The starting design is a 63-residue helical minibinder set against an Hpt domain-containing protein from Ideonella. It sits on the target's helices mainly through its own helix 3, with helix 1 alongside. All structures and binding outcomes here are computer predictions, not measurements.

Target sequence: MLDLSTVSSPVSDAQTDDSVLDPASLNQLRSLDPTGGDMFLRKVLETYIRSLDKQVDAANVAFGAGRHDDLSRAAHSLKSASASVGALKFSRLCERIEHAIRRQELGGIPSDMAEFAREAATVRAAASRLLGPASA

Starting binder sequence: PSKKEEFLKLFPEFLTTEDKEEKKKLYEELKELWEEVKDEFPDSSAAHAAFFMLNEFEEELNQ

In silico complex, binder last:
């Protein structure tokens, strides 16, 4: 049995909400709220999580089926949506996938989709944590 | 007041309006303003959020 309990984590490898969702981007969203509260930010995050779940599922289905046009469309939507909440790394990854398909450079897509799955989960967790418990 | 300032004034009203007819009216006004001012917004989170939220509402209208 392998013991995995003892790995020291250096600070340079920390994955925090700050590194996943750009704080400057989130502050821009807060500045648009006319009340000075978080209502606008919360509406954007709630909409983003719903869109993220839908489009990530669509991307995974499209990738598994070899439907590159559908994958490109999902990536295009996620690129814009992710930029809106400051998920800039994920947005650039989605842009890379979209461009690779448009250029018919498909050899890197399986590797990109593995990275896509990891980063989508990371972004979803960060957005959920920032939004907090159910808002209803 | 510039068209960019007008856009930024109306957008929060669009987000908070519950009446579908009024919300659609604000959406149409904001869409027209966006086409006139989009080059004045830097590639910023606020601009991306505005575009994203308008597109999500447009999809709701086509449902």
């Amino acid at each position: 049995m392998l013991d995995l309990s003892t790995v020291s984590s250096p600070v340079s490898d920390a994955q925090t909400d700050d590194s996943v969702l750009d704080p400057a981007s989130l502050n821009q969203l807060r500045s648009l709220d006319p009340t000075g509260g978080d209502m606008f930010l919360r509406k954007v995050l709630e909409t983003y999580i719903r869109s993220l779940d839908k489009q990530v599922d669509a991307a995974n289905v499209a990738f598994g089926a070899g439907r590159h046009d559908d994958l490109s469309r999902a990536a295009h939507s996620l690129k814009s949506a992710s930029a809106s909440v400051g998920a800039l790394k994920f947005s650039r990854l989605c842009e890379r996938i979209e461009h690779a398909i448009r250029r018919q450079e498909l050899g890197g897509i399986p590797s990109d989709m593995a990275e896509f799955a990891r980063e989508a989960a990371t972004v979803r967790a960060a957005a959920s944590r920032l939004l907090g418990p159910a808002s209803a | 007041p510039s068209k960019k300032e007008e856009f930024l004034k109306l957008f929060p009203e669009f987000l908070t309006t519950e009446d579908k007819e009024e919300k659609k009216k604000l959406y149409e006004e904001l869409k027209e303003l966006w086409e006139e001012v989009k080059d004045e917004f830097p590639d910023s989170s606020a601009a991306h959020a505005a575009f994203f939220m308008l597109n999500e509402f447009e999809e709701e209208l086509n449902q």

At the beginning of helix 3, binder Ser45 hydrogen-bonds to the backbone of target Ser25 and Ser84, while its own backbone and that of binder Ala46 bond to target Gln28. Further along, binder His48, Phe52, Met53 and Glu56 cover a surface that includes target Val44, Thr47, Tyr48 and Ser84. From helix 1, Phe11 and Leu15 lean on target Phe40, and Pro12 meets target Pro34.

Every edit is to the binder. Each variant is built on and compared with the reference, the best design so far.

## Variant 1: position 45

If we introduce Ser45→Tyr, does predicted binding go down? Yes, it drops.

The small serine hydroxyl reaches the backbone of target Ser25 and Ser84. Tyrosine carries its hydroxyl at the far end of a large ring, probably too far out to keep those bonds. The variant cannot be placed on the target with confidence, and the starting design remains the reference.

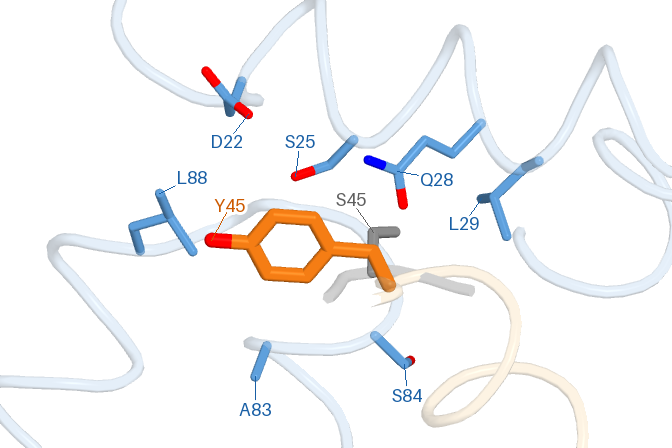
Ser45→Tyr near target Ser25, Gln28 and Ser84, with the old side chain gray, the new one orange and target residues blue. The close-ups each come from a single predicted structure, whose polar contacts are dashed; a bond that most other predictions lack is treated as absent in the text.

## Variant 2: positions 52, 53 and 60

Would Phe52→Leu + Met53→Leu + Glu60→Gln make the binder worse or better at binding the target? Far better, by prediction.

All lie in helix 3. Leu52 keeps the phenylalanine's contacts with target Thr47 and Tyr48 but gives up Ser51, Ala81 and Ser84. Leu53 keeps the methionine's hold on target Val44 and Thr47 and adds Phe40 and Lys43. Position 60 makes no lasting contact either way. The leucines may let the helix settle more snugly, though no edit is tested alone. This becomes the reference.

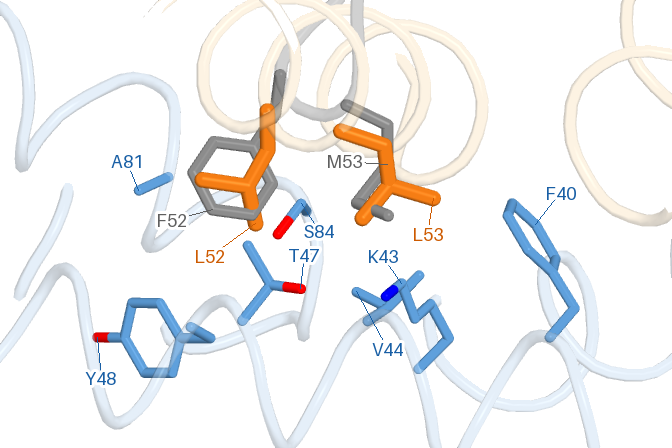
Phe52→Leu and Met53→Leu beside target Phe40, Val44, Thr47 and Tyr48.

## Variant 3: position 49

Would the Ala49→Leu variant bind less well than the reference? Yes, it is predicted to bind far less well.

Binder Ala49 rests its methyl group against target Val44, and with leucine no reliable binding arrangement emerges. Leucine is hydrophobic too, so size is the likely problem: the helix seems to lie too close here for a longer side chain. Alanine stays.

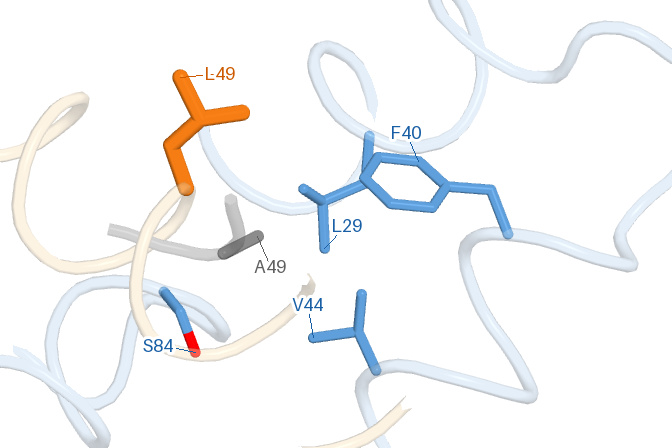
Ala49→Leu, laid onto the earlier design's pose, among target Leu29, Phe40, Val44 and Ser84.

## Variant 4: position 53

Does the Leu53→Asn variant bind more tightly than the reference? No, predicted binding is much weaker.

Binder Leu53 nestles among target Phe40, Lys43, Val44 and Thr47. Asparagine is similar in size, but its amide needs hydrogen-bond partners that this largely nonpolar patch probably cannot supply. The variant's placement is uncertain, and leucine is kept.

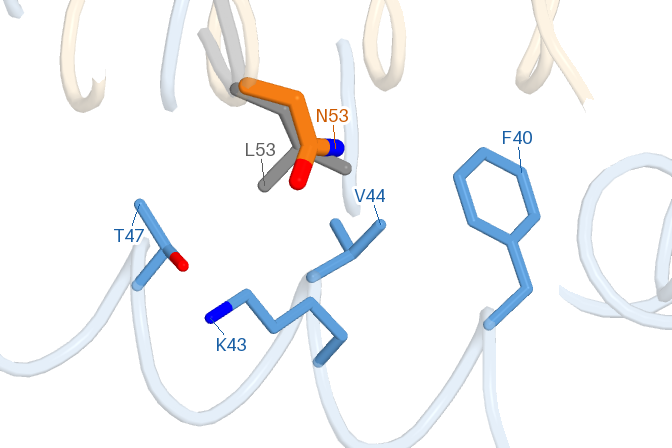
Leu53→Asn, laid onto the earlier design's pose, facing target Phe40, Lys43, Val44 and Thr47.

## Variant 5: positions 11, 52 and 59

If we introduce Phe11→Met + Leu52→Ile + Glu59→Asp, does predicted binding go down? Yes, it drops sharply.

In the reference, binder Phe11 touches target Phe40, binder Leu52 lies against target Thr47 and Tyr48, and binder Glu59 forms a salt bridge with target Lys54. The edits look conservative, but they remove a ring, move a branch toward the backbone and shorten an acid. With no dependable structure of the complex, the cause stays open. None is kept.

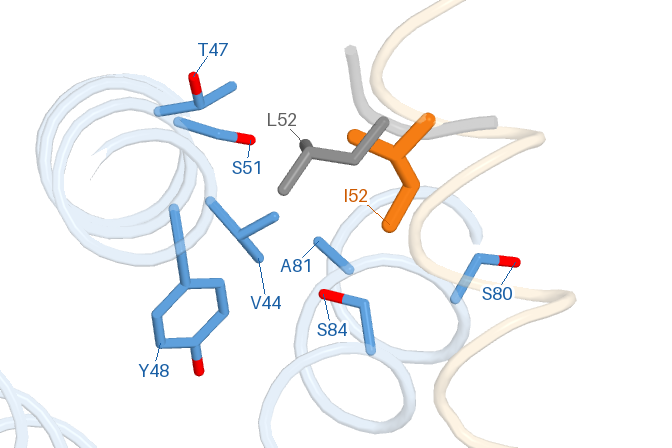
Leu52→Ile near target Thr47, Tyr48 and Ser51.

## Variant 6: positions 44, 48 and 51

Would Ser44→Leu + His48→Tyr + Phe51→Asn make binding worse or better? The prediction is far worse.

Binder His48 hydrogen-bonds to target Ser80 and lies against Ala83 and Ser84. Binder Ser44, in a loop, only grazes target Gln28, and binder Phe51 only grazes target Ser80. The longer tyrosine may not fit the histidine's site, but the edits are untested separately and the variant finds no clear seat. The reference stands.

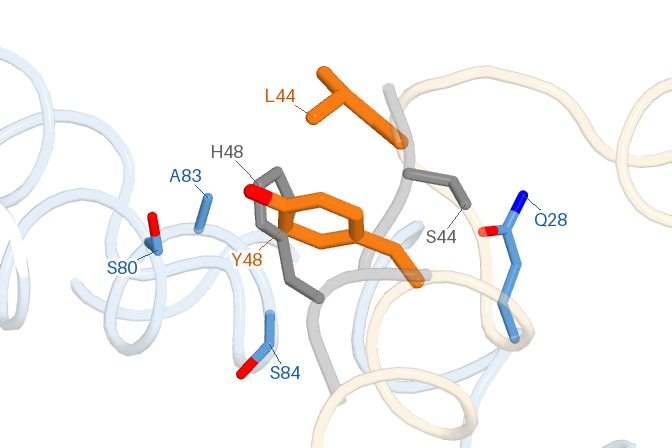
His48→Tyr and Ser44→Leu with target Gln28, Ser80, Ala83 and Ser84.

## Variant 7: positions 15, 46 and 53

Would Leu15→Ile + Ala46→Ser + Leu53→Pro bind less well than the reference? Yes, far less well in the prediction.

Binder Leu15 touches target Pro34 and Phe40, and binder Ala46 sits against target Gln28. Proline at 53 is the chief suspect, since it removes the leucine beside target Val44 and breaks a backbone hydrogen bond within helix 3. No trustworthy complex is available to check this, and all three edits are dropped.

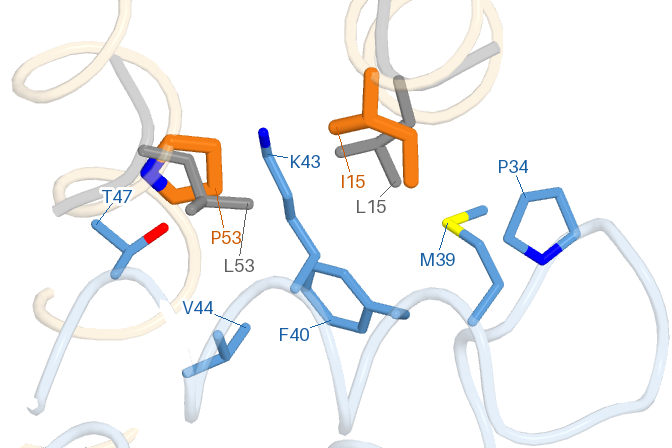
Leu15→Ile and Leu53→Pro, laid onto the earlier design's pose, near target Pro34, Phe40 and Val44.

## Variant 8: positions 46, 49 and 51

Does Ala46→Asn + Ala49→Glu + Phe51→Pro bind more tightly than the reference? No, binding is expected to be much weaker.

The binder's alanines lie close against target Gln28 and Val44. Both become larger and polar, with a charge at 49, while proline threatens the middle of helix 3. Any of these could explain why the variant has no well-defined place on the target. The reference is unchanged.

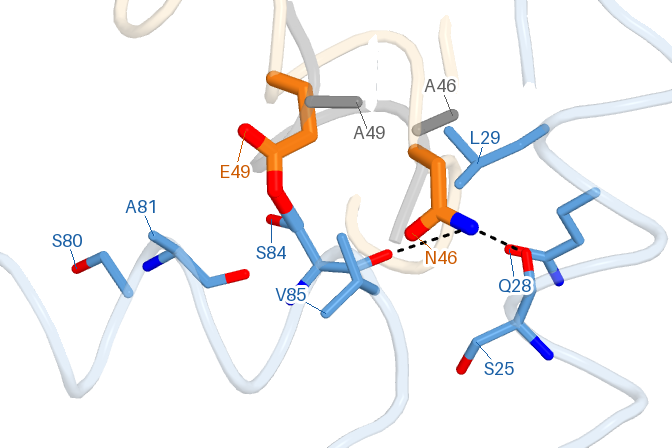
Ala46→Asn and Ala49→Glu near target Gln28, Leu29 and Ser84.

## Variant 9: positions 45, 46 and 59

If we introduce Ser45→Thr + Ala46→Glu + Glu59→Lys, does predicted binding go down? Yes, by a large margin.

In the reference, binder Ser45 hydrogen-bonds to target Ser25 and Gln28, and binder Ala46 also bonds to Gln28 through its backbone. Threonine and glutamate may crowd this spot, while lysine at 59 puts a like charge opposite target Lys54. The complex is too uncertain to separate these explanations, and nothing carries forward.

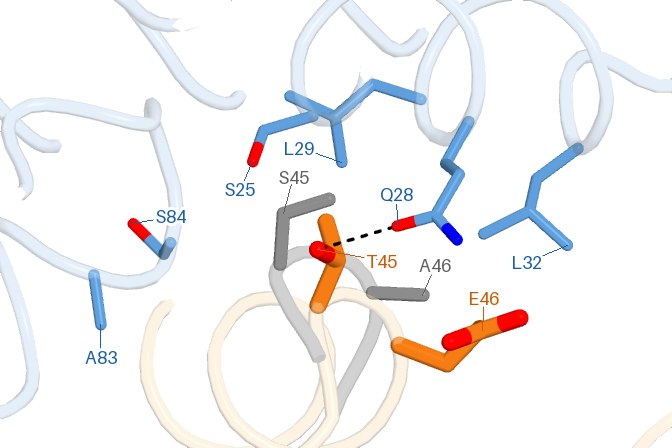
Ser45→Thr and Ala46→Glu beside target Ser25, Gln28 and Leu29.

## Variant 10: position 15

Would Leu15→Val make binding worse or better? It is predicted to be better.

Valine keeps the contact with target Phe40 and trades Pro34 for Lys43. Nearby, binder Pro12 gains target Leu32 and Phe40, which suggests that the shorter side chain lets helix 1 settle differently. Some helix 3 contacts fade, including binder Leu53 with target Phe40, so the gain is not simply a matter of more contact. This is the new reference.

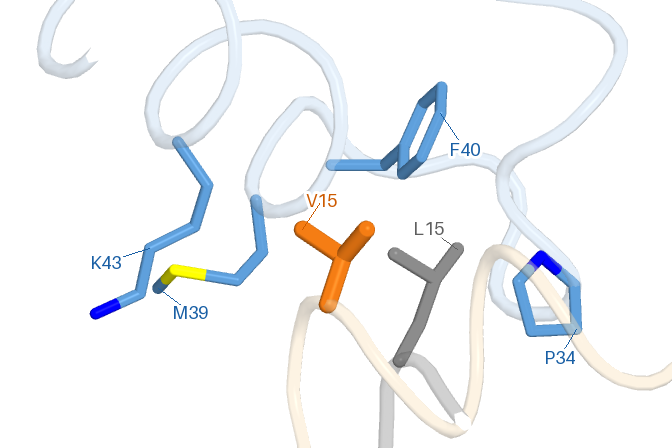
Leu15→Val near target Pro34, Phe40 and Lys43.

## Variant 11: positions 48, 51 and 56

Would His48→Leu + Phe51→Val + Glu56→Asn bind less well than the reference? Yes, the computed binding is far weaker.

Binder Leu48 still touches target Ala83 and Ser84 but cannot make the histidine's hydrogen bond to Ser80. Binder Val51 loses the phenylalanine's contact with that same serine. Binder Asn56 stays against target Thr47 but lacks the charge for the salt bridge to Arg50. The lost polar links plausibly matter, though their shares are unknown. The edits are discarded.

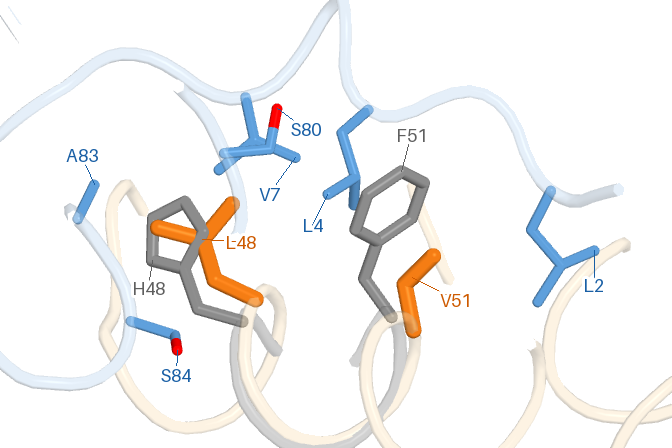
His48→Leu and Phe51→Val near target Ser80, Ala83 and Ser84, with the old binder laid onto the new pose.

## Variant 12: positions 11, 48 and 62

Does Phe11→Ile + His48→Asn + Asn62→Ser bind more tightly than the reference? No, predicted binding is weaker.

Binder Ile11 still meets target Phe40, and binder Asn48 preserves the histidine's contacts, including the hydrogen bond to target Ser80. Position 62 has no persistent partner before or after. Small gains and losses appear elsewhere, but the contacts do not clearly explain the decline. The reference holds.

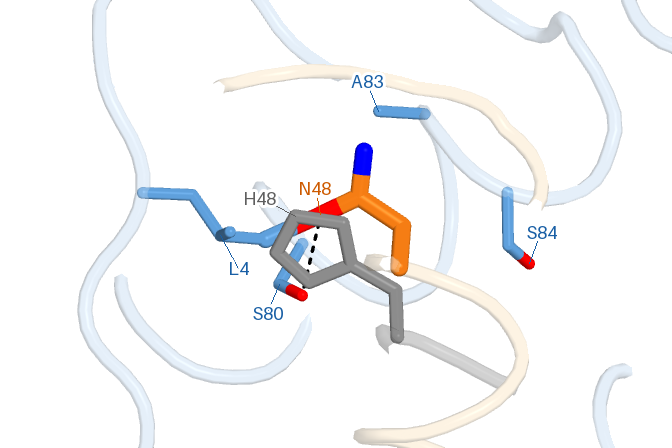
His48→Asn beside target Ser80, Ala83 and Ser84.

## Variant 13: positions 45, 46 and 49

If we introduce Ser45→Gly + Ala46→Gly + Ala49→Val, does predicted binding go down? Yes, it falls steeply.

Glycine removes the hydroxyl that bonds to target Ser25, and consecutive glycines may loosen the helical turn that binds target Gln28. Valine adds bulk where binder Ala49 just brushes target Leu29, Val44 and Ser84, echoing the earlier leucine. No convincing complex results, and the edits are set aside.

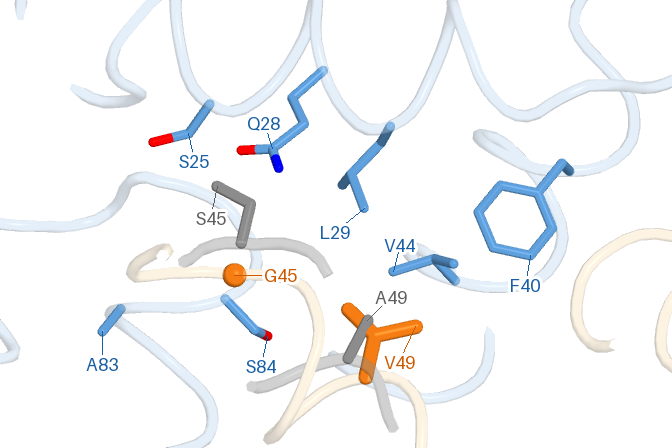
Ser45→Gly and Ala49→Val among target Ser25, Gln28, Val44 and Ser84.

## Variant 14: positions 8, 53 and 56

Would Leu8→Met + Leu53→Tyr + Glu56→Leu make binding worse or better? Much worse, as modelled.

Binder Leu8 only skims target Leu32. Tyrosine may be too large for the space at 53 beside target Val44 and Thr47, and leucine at 56 cannot pair with target Arg50. These remain inferences, because the variant's position on the target is unresolved. The reference stays.

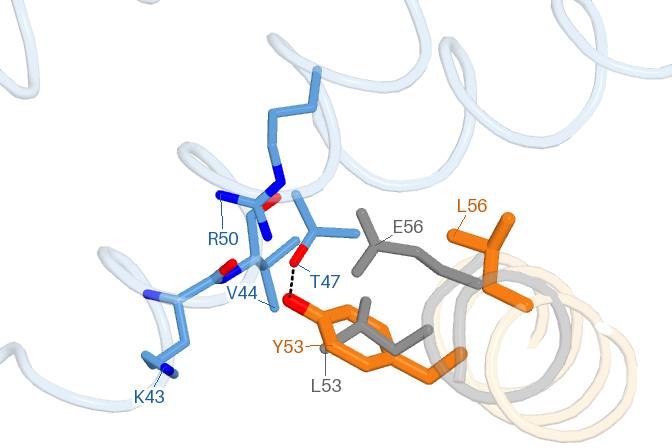
Leu53→Tyr and Glu56→Leu facing target Val44, Thr47 and Arg50.

## Variant 15: positions 9, 11 and 16

Would Lys9→Ile + Phe11→Leu + Thr16→Met bind less well than the reference? No, it is predicted to bind better.

All are in helix 1. Met16 keeps the threonine's contacts with target Met39 and Phe40 and also reaches Pro34, as suits a longer, flexible, nonpolar side chain. Leu11 stays against target Phe40, and position 9 remains off the interface. Binder Leu8 now rests on target Leu32, while binder Ala49 and Leu53 regain target Val44 and Phe40, respectively. The credit belongs to the set, which becomes the reference.

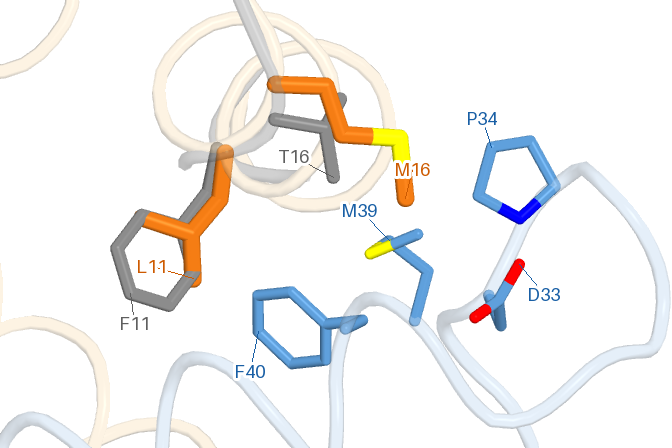
Thr16→Met and Phe11→Leu around target Pro34, Met39 and Phe40.

## Variant 16: positions 11, 12 and 56

Does Leu11→Ile + Pro12→Tyr + Glu56→Asp bind more tightly than the reference? No, it is expected to bind more weakly.

Binder Ile11 keeps target Phe40, and binder Asp56 keeps target Thr47 and the Arg50 salt bridge. Binder Tyr12, however, leaves the proline's partners, target Pro34 and Phe40, for Thr35 and Met39. Binder Val15 also loses target Phe40, and binder Met16 loses target Met39. The large ring may displace helix 1, though the other edits could contribute. None is adopted.

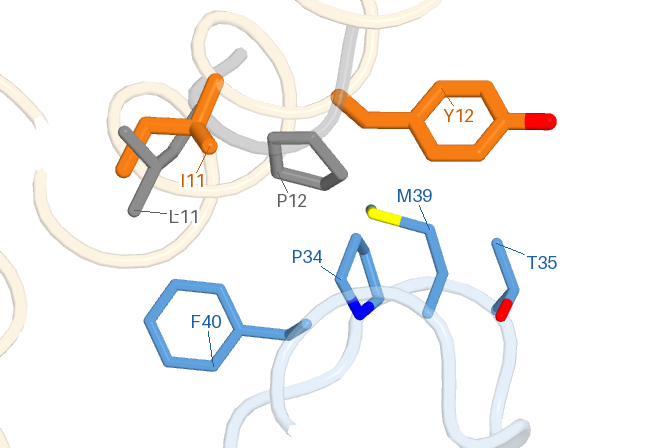
Pro12→Tyr and Leu11→Ile near target Pro34, Thr35, Met39 and Phe40, with the old binder laid onto the new pose.

## The resulting design

The best design is variant 15, which carries Lys9→Ile + Phe11→Leu + Leu15→Val + Thr16→Met + Phe52→Leu + Met53→Leu + Glu60→Gln. It is predicted to bind far better than the start, with a confidently modelled interface.

Final binder sequence: PSKKEEFLILLPEFVMTEDKEEKKKLYEELKELWEEVKDEFPDSSAAHAAFLLLNEFEEQLNQ

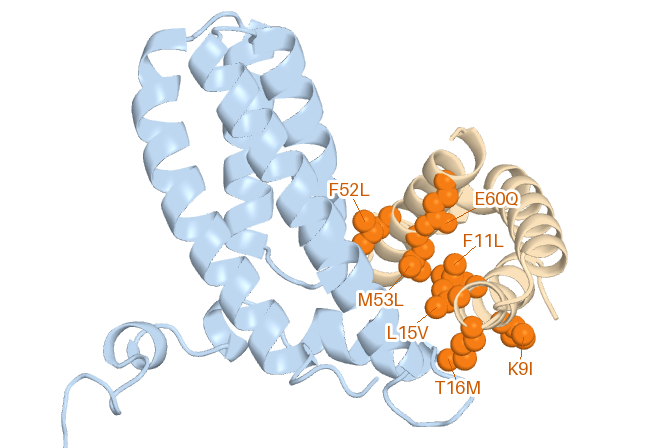
The whole final complex, with the target pale blue, the binder pale orange and side chains that differ from the start as orange spheres.

## What this target wants

The predictions favor a nonpolar core of modest-sized side chains. Binder Leu52 and Leu53 cover target Val44, Thr47 and Tyr48, and Leu53 joins binder Leu11, Pro12, Val15 and Met16 around target Phe40. Where helix 3 lies closest, they favor small residues: serine at 45 for hydrogen bonding, and alanine at 46 and 49. Around the core, the preferred designs keep histidine at 48 for target Ser80, and glutamates at 56 and 59 for target Arg50 and Lys54.

Single edits argue against tyrosine at 45, leucine at 49 and asparagine at 53, and for valine over leucine at 15. Combined edits suggest, less firmly, avoiding proline or glycine in helix 3, a large ring at 12, and the loss of the hydrogen bond at 48 or either salt bridge.